Student: Which surface of the target does this nanobody cover? The target is a DUF2188 domain-containing protein from Brevundimonas.

Target sequence: MEKITVAVLRTQGGWRVMKDDRQIGEYDFRVDAEDAGLKLTRHNHLSGRDVELLVQTDGSHDVTPLRGWETVH

Starting nanobody (VHH): QLQLVESGGGLVQAGGSMRLSCAASGTIIDYFVGWHRQAPGKQRELVAKILRNYTSYDDSVKGRFTISRDNTKNTVYLQMNSLKVEDTAVYYCAAVDMNDPDGRYWGQGTQVTVSS

Here is the predicted structure of the unmutated complex.
């Protein structure tokens, strides 16, 4: 079974959260998109799915794994 | 509208290698691109995906298949090594623009047949 990829991506007008190739939401601010991505990742993990959270780094086209999503308060 | 054309499929003996190509009609640097396969009587399944610098694989092909992208040619590849009879399927590429994710584009598919 393929790993779920949750991605927080920069857009022209803000930020977008994707679950693989499907849009979950759009946000004006990075912090709100990251929060939504964290919640989605934890939800899928608790449902038994293998999952990874990726975030686009500032000033870069690339994405990097965000660690520690299991323990965020 | 993006168009995708798969090529490179055919007949190969088990243990062999094959490279599939997915040629796009435009730039795909901001696209989520996946290779899917559908064997007779089975559901279509995602076997490899690429987003920006990130790649991921289904467990059934991990270590044998490699997805890559050449942005100058607008082409995504699937290198398939150590092929098994169970890899026999129609392989499709699919792409979604991460900047406009309302639509998904599919190629027509290419048959891969692995004989023992």
């Amino acid at each position: 079974m393929e790993k779920i990829t949750v991605a927080v991506l920069r857009t022209q007008g803000g930020w977008r959260v994707m679950k693989d190739d499907r849009q979950i939401g759009e946000y004006d601010f990075r912090v709100d998109a990251e929060d939504a991505g964290l919640k989605l990742t934890r939800h899928n993990h608790l449902s038994g799915r293998d999952v990874e959270l990726l975030v686009q780094t500032d000033g870069s086209h690339d994405v990097t794994p965000l660690r520690g999503w299991e323990t965020v308060h | 509208q993006l168009q995708l054309v798969e090529s490179g499929g055919g007949l190969v003996q088990a243990g062999g290698s094959m490279r599939l190509s997915c040629a796009a009609s435009g730039t795909i640097i901001d696209y989520f691109v996946g290779w899917h396969r559908q064997a007779p009587g089975k559901q279509r399944e995602l076997v490899a995906k690429i987003l920006r610098n990130y790649t991921s694989y289904d467990d059934s092909v991990k270590g044998r298949f490699t997805i890559s992208r050449d942005n100058t040619k607008n082409t995504v590849y699937l290198q398939m090594n150590s092929l098994k009879v169970e890899d026999t399927a129609v392989y499709y590429c699919a792409a979604v623009d991460m900047n406009d994710p309302d639509g998904r584009y599919w190629g027509q598919g290419t048959q891969v047949t692995v004989s023992s």

Tutor: It covers several strands and their neighbouring loops. The strands present T5, L9, M18 and L54, while the loops carry H61 and the acidic E2, D20, D21 and D62. Numbering runs sequentially along each chain, with no antibody scheme. Every structure and outcome here is computed, and none rests on an experiment.

Student: The first step is S56R, in the binder's CDR2. What happens?

Tutor: It is expected to hurt badly. S56 hydrogen bonds to the target's E2, and with arginine the complex has no reliable predicted arrangement. A positive charge near glutamate sounds attractive, but this spot may only have room for a small side chain.

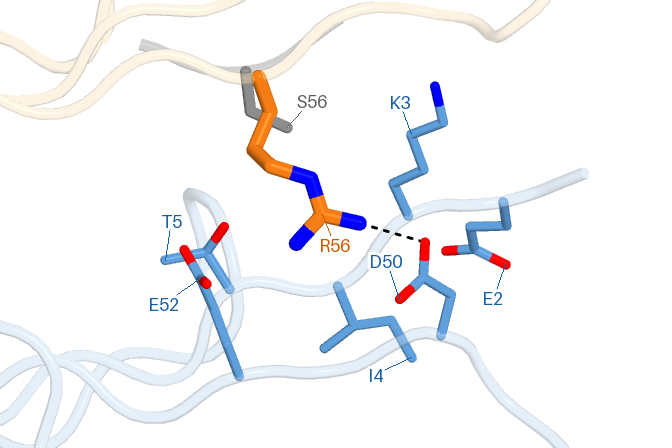
S56R beside target E2, K3, I4, T5, D50 and E52, with the old side chain gray, the new one orange and target residues blue. Only one of the repeated predictions is pictured each time, with dashes for its possible hydrogen bonds; the description keeps to bonds found in a majority of the models.

Student: What about R104E, in CDR3?

Tutor: This too is expected to hurt a great deal. R104 forms a salt bridge with the target's D21, whereas the variant cannot be placed with confidence. Reversing the charge probably turns that attraction into repulsion.

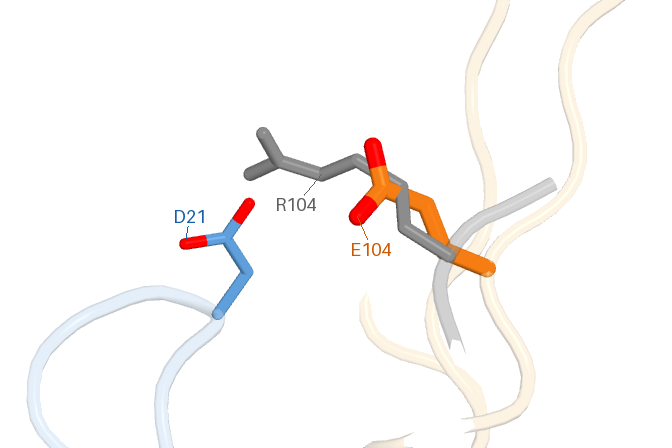
R104E with target D21.

Student: And N99S, in the same loop?

Tutor: That substitution is expected to hurt. N99 only grazes the target's R16, and S99 hydrogen bonds to it through its own backbone. Elsewhere, though, the binder's D58 loses its bond to the backbone of target M1, which may outweigh the gain.

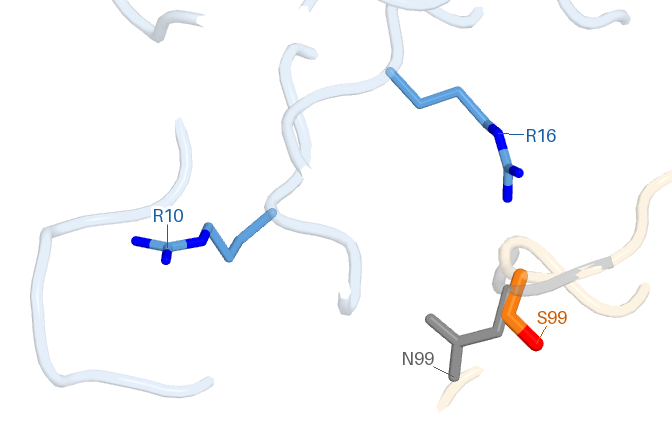
N99S near target R10 and R16.

Student: How does N53L fare, in CDR2?

Tutor: It is expected to hurt, so the starting design remains the current lead. N53 rests against the target's D62 and hydrogen bonds to the backbone of V63. Leucine's side chain cannot make that bond and hardly reaches D62, suggesting that this spot needs a polar group.

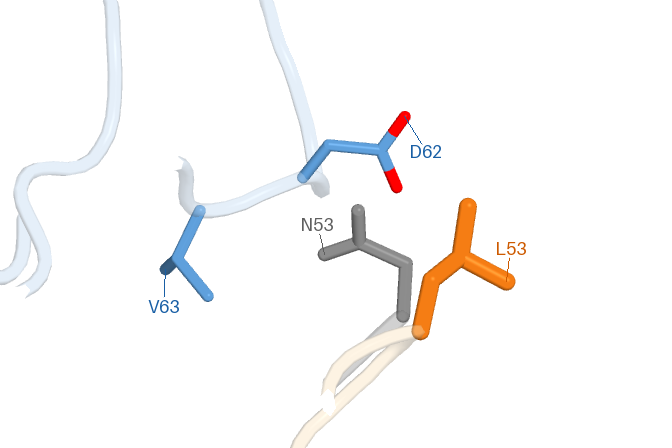
N53L alongside target D62 and V63.

Student: The next step pairs I29S in CDR1 with L51I in CDR2. What is the result?

Tutor: Together they are expected to help, and both enter the current lead. I29 lies against the target's H61, which the smaller serine only skims. L51 has faint contact with target A7 and V63, while isoleucine settles against T5. Branching nearer the backbone may suit that strand surface, but neither substitution can be credited alone.

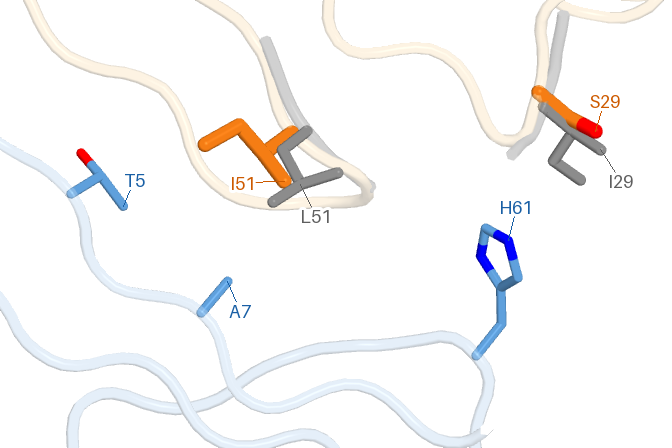
L51I and I29S with target T5, A7 and H61.

Student: From that design, what does N53D do?

Tutor: It is expected to hurt, so N53 stays. Aspartate keeps both the contact with target D62 and the bond to V63's backbone, but it sets a negative charge beside D62's own. With the shape nearly unchanged, repulsion is the likely cost.

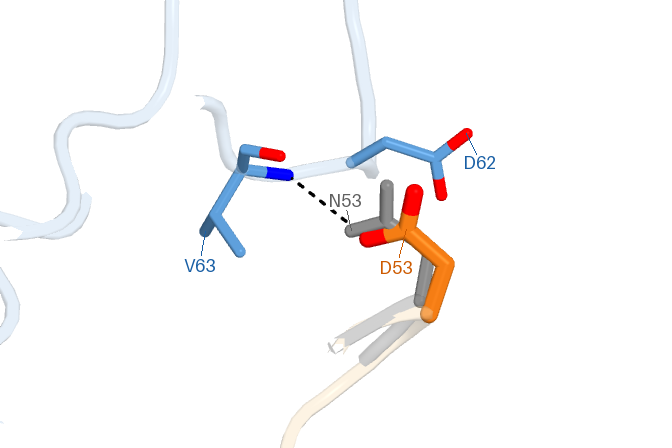
N53D next to target D62 and V63.

Student: What if the binder's I51 becomes asparagine, I51N?

Tutor: That is expected to hurt severely. Isoleucine leans on the target's T5, and with asparagine no dependable binding mode emerges. The nearby target surface, including A7 and V63, is largely nonpolar, so an amide may shed water there without finding a partner.

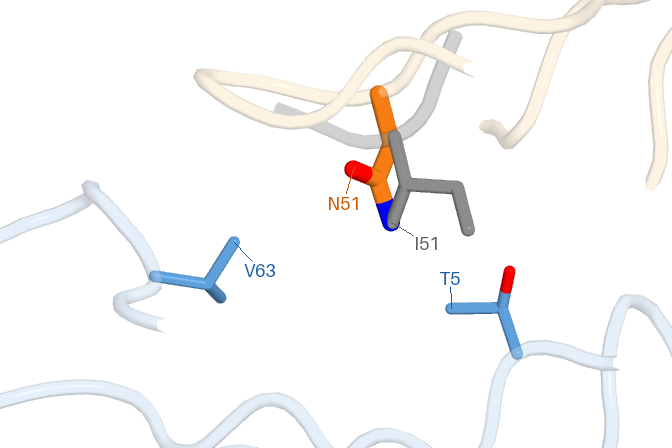
I51N laid onto the earlier design's pose, with target T5 and V63.

Student: Staying in CDR2, how about K49N?

Tutor: It is also expected to hurt greatly. K49 lies along the target's E2, hydrogen bonds to T5 and the backbone of K3, and forms a salt bridge with D20. The variant's placement is uncertain. Short, neutral asparagine presumably cannot tie those parts of the target together.

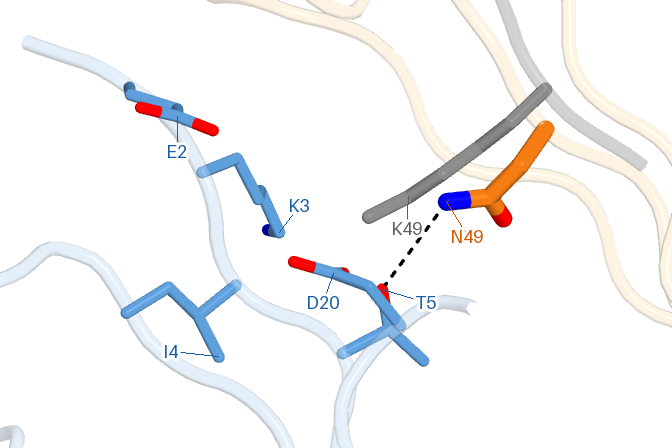
K49N among target E2, K3, I4, T5 and D20.

Student: And D30N, in CDR1?

Tutor: It is expected to make little difference, and the current lead keeps D30. Aspartate hydrogen bonds to the target's H61, while asparagine merely brushes it. That bond seems to contribute little overall.

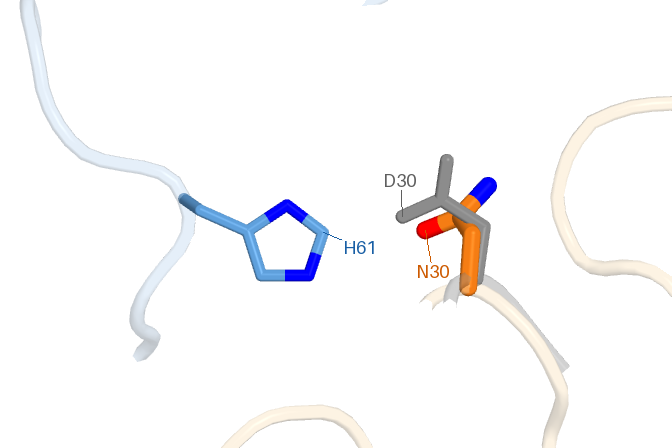
D30N with target H61.

Student: What comes of V96T, in CDR3?

Tutor: This step is expected to help, and T96 joins the current lead. Valine sits against the target's D21. Threonine preserves that contact and adds a hydrogen bond to it. Exchanging a methyl for a hydroxyl keeps almost the same shape, so the gain plausibly comes from giving the acidic residue a polar partner.

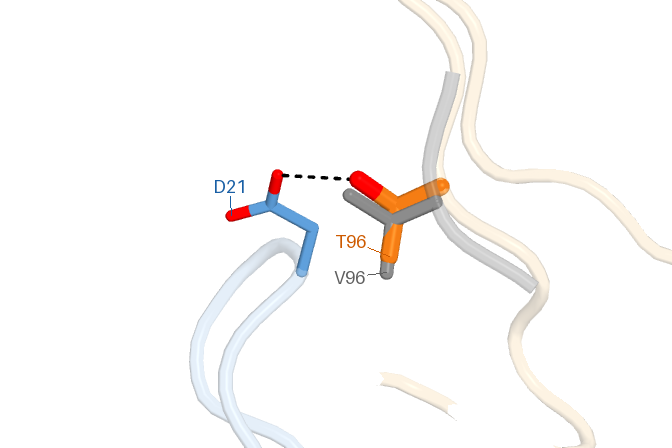
V96T beside target D21.

Student: Back at binder position 49, what does K49Q give?

Tutor: Glutamine is expected to hurt badly. In the current lead, K49 has salt bridges to target E2 and D20, plus its bonds to T5 and the K3 backbone. The variant yields no trustworthy arrangement. Glutamine is longer than asparagine yet also fares poorly, which points to a need for lysine's charge, perhaps with its full reach.

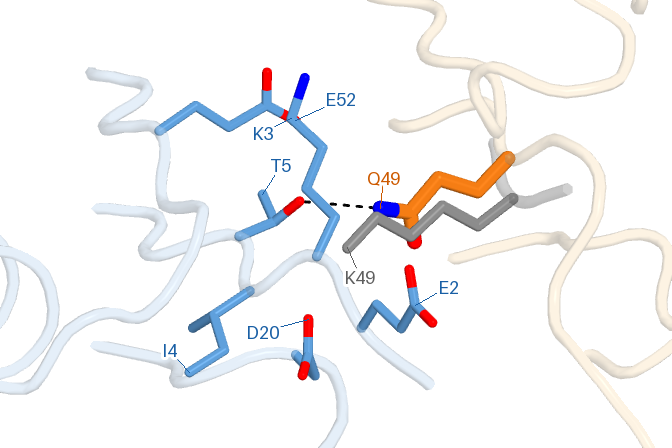
K49Q among target E2, K3, I4, T5, D20 and E52.

Student: How does F32Q turn out, in CDR1?

Tutor: It is expected to hurt a lot. The F32 ring lies across the target's D20 and D21, and glutamine retains only D21. Target E2 also loses its salt bridge with the binder's K49 and its hydrogen bonds with S56 and the Y57 backbone. The ring may therefore help seat the neighbouring CDR2.

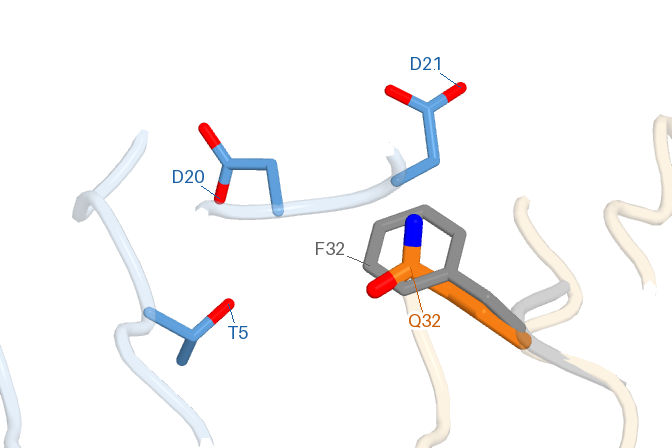
F32Q near target T5, D20 and D21.

Student: What about R52G, in CDR2?

Tutor: Removing that side chain is expected to hurt severely. R52 hydrogen bonds to the target's Q56 and H61, including H61's backbone, and presses against H61 and V63. Glycine leaves only glancing contact with H61 and D62. Arginine apparently earns its place through both its polar tip and its long stem.

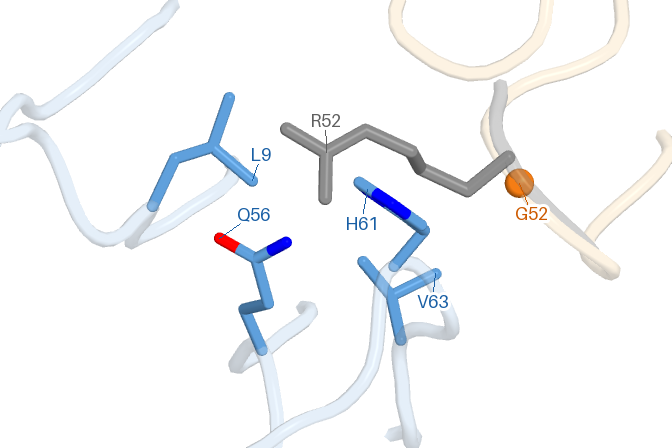
R52G with target L9, Q56, H61 and V63.

Student: And M98L, in CDR3?

Tutor: Leucine is expected to help, and it is carried forward. Just before this step, M98 touches the target's M18 and hydrogen bonds through its backbone to R16. L98 keeps both and also nestles against L9. Its branched, less flexible side chain may fit this hydrophobic patch more snugly.

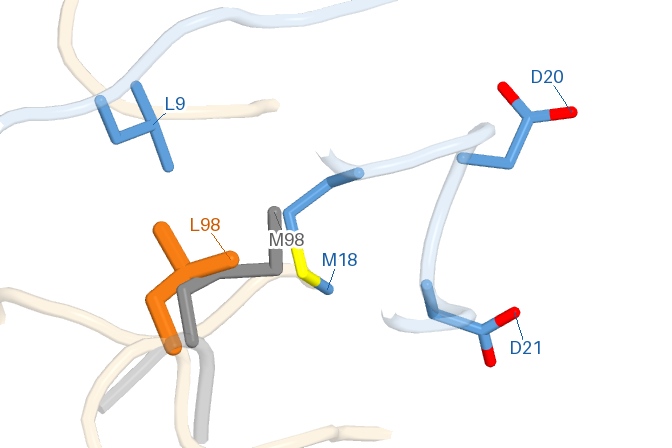
M98L beside target L9, M18, D20 and D21.

Student: What happens with D30E in CDR1 and I51R in CDR2 together?

Tutor: The pair is expected to hurt greatly, and neither is kept. In the current lead, D30 bonds to target H61, while I51 now only skims A7, L9, L54 and V63. The variant cannot be positioned reliably. A bulky charge facing that nonpolar patch is a reasonable suspect, but its effect cannot be separated from that of D30E.

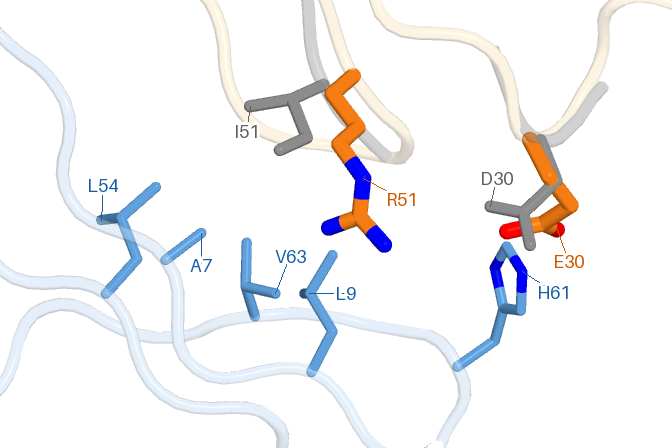
I51R and D30E laid onto the earlier design's pose, with target A7, L9, L54, H61 and V63.

Student: How does F32Y fare, in CDR1?

Tutor: It is expected to hurt, so F32 stays. Tyrosine keeps the ring's contacts with target D20 and D21 and adds a hydrogen bond to D20, while the binder's I51 regains contact with target T5. These contacts do not explain the decline.

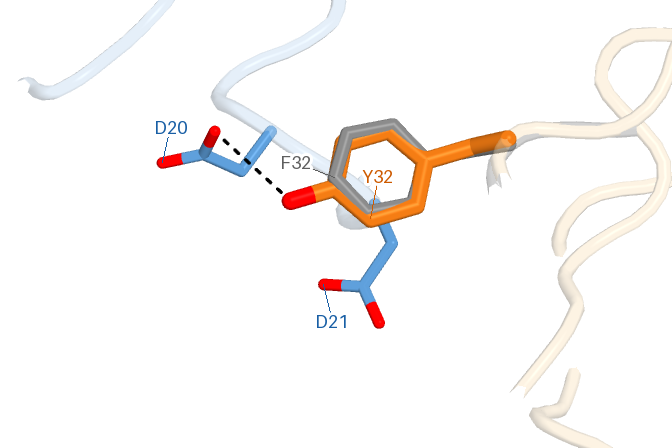
F32Y with target D20 and D21.

Student: Which design comes out best overall?

Tutor: The one carrying I29S, L51I, V96T and M98L. It is predicted to be far better than the start, and its interface is modelled with confidence.

Final sequence: QLQLVESGGGLVQAGGSMRLSCAASGTISDYFVGWHRQAPGKQRELVAKIIRNYTSYDDSVKGRFTISRDNTKNTVYLQMNSLKVEDTAVYYCAATDLNDPDGRYWGQGTQVTVSS

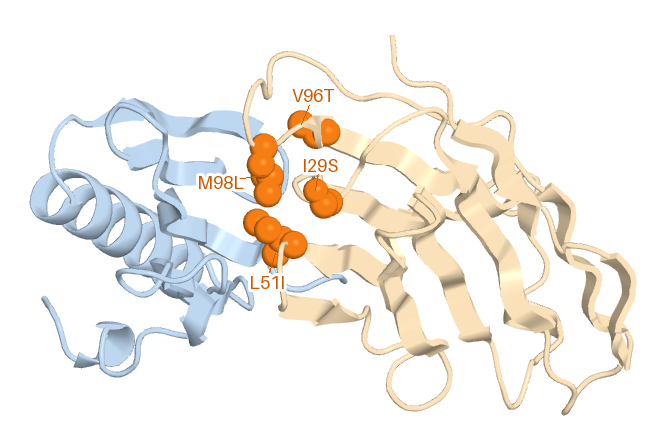
The whole final complex, with the target pale blue, the binder pale orange and the side chains that differ from the start as orange spheres.

Student: So what does this target want from a binder?

Tutor: The predictions favor positive charges placed precisely against its acidic loops, with binder K49 near target E2 and D20, and binder R104 at target D21. Around D20 and D21, they also favor a plain phenyl ring at binder position 32 and a small hydroxyl-bearing side chain at 96. Toward target H61, D62 and V63, they prefer the binder's long R52 and its neutral, polar N53.

On the strands, branched hydrophobic side chains are favored: leucine at binder position 98 against target L9 and M18, and probably isoleucine at 51, though its gain appears only alongside S29. The binder's Y54, D58 and P101 also line the interface, but no step tests them, and position 30 tolerates asparagine.

The predictions argue against neutralizing the binder's K49, reversing the charge of R104, stripping away R52, or putting arginine at 56. They also disfavor asparagine at 51, serine at 99, leucine or aspartate at 53, and glutamine or tyrosine at 32. An added hydrogen bond is not enough by itself: the favored one, from T96, comes with an almost unchanged side-chain shape.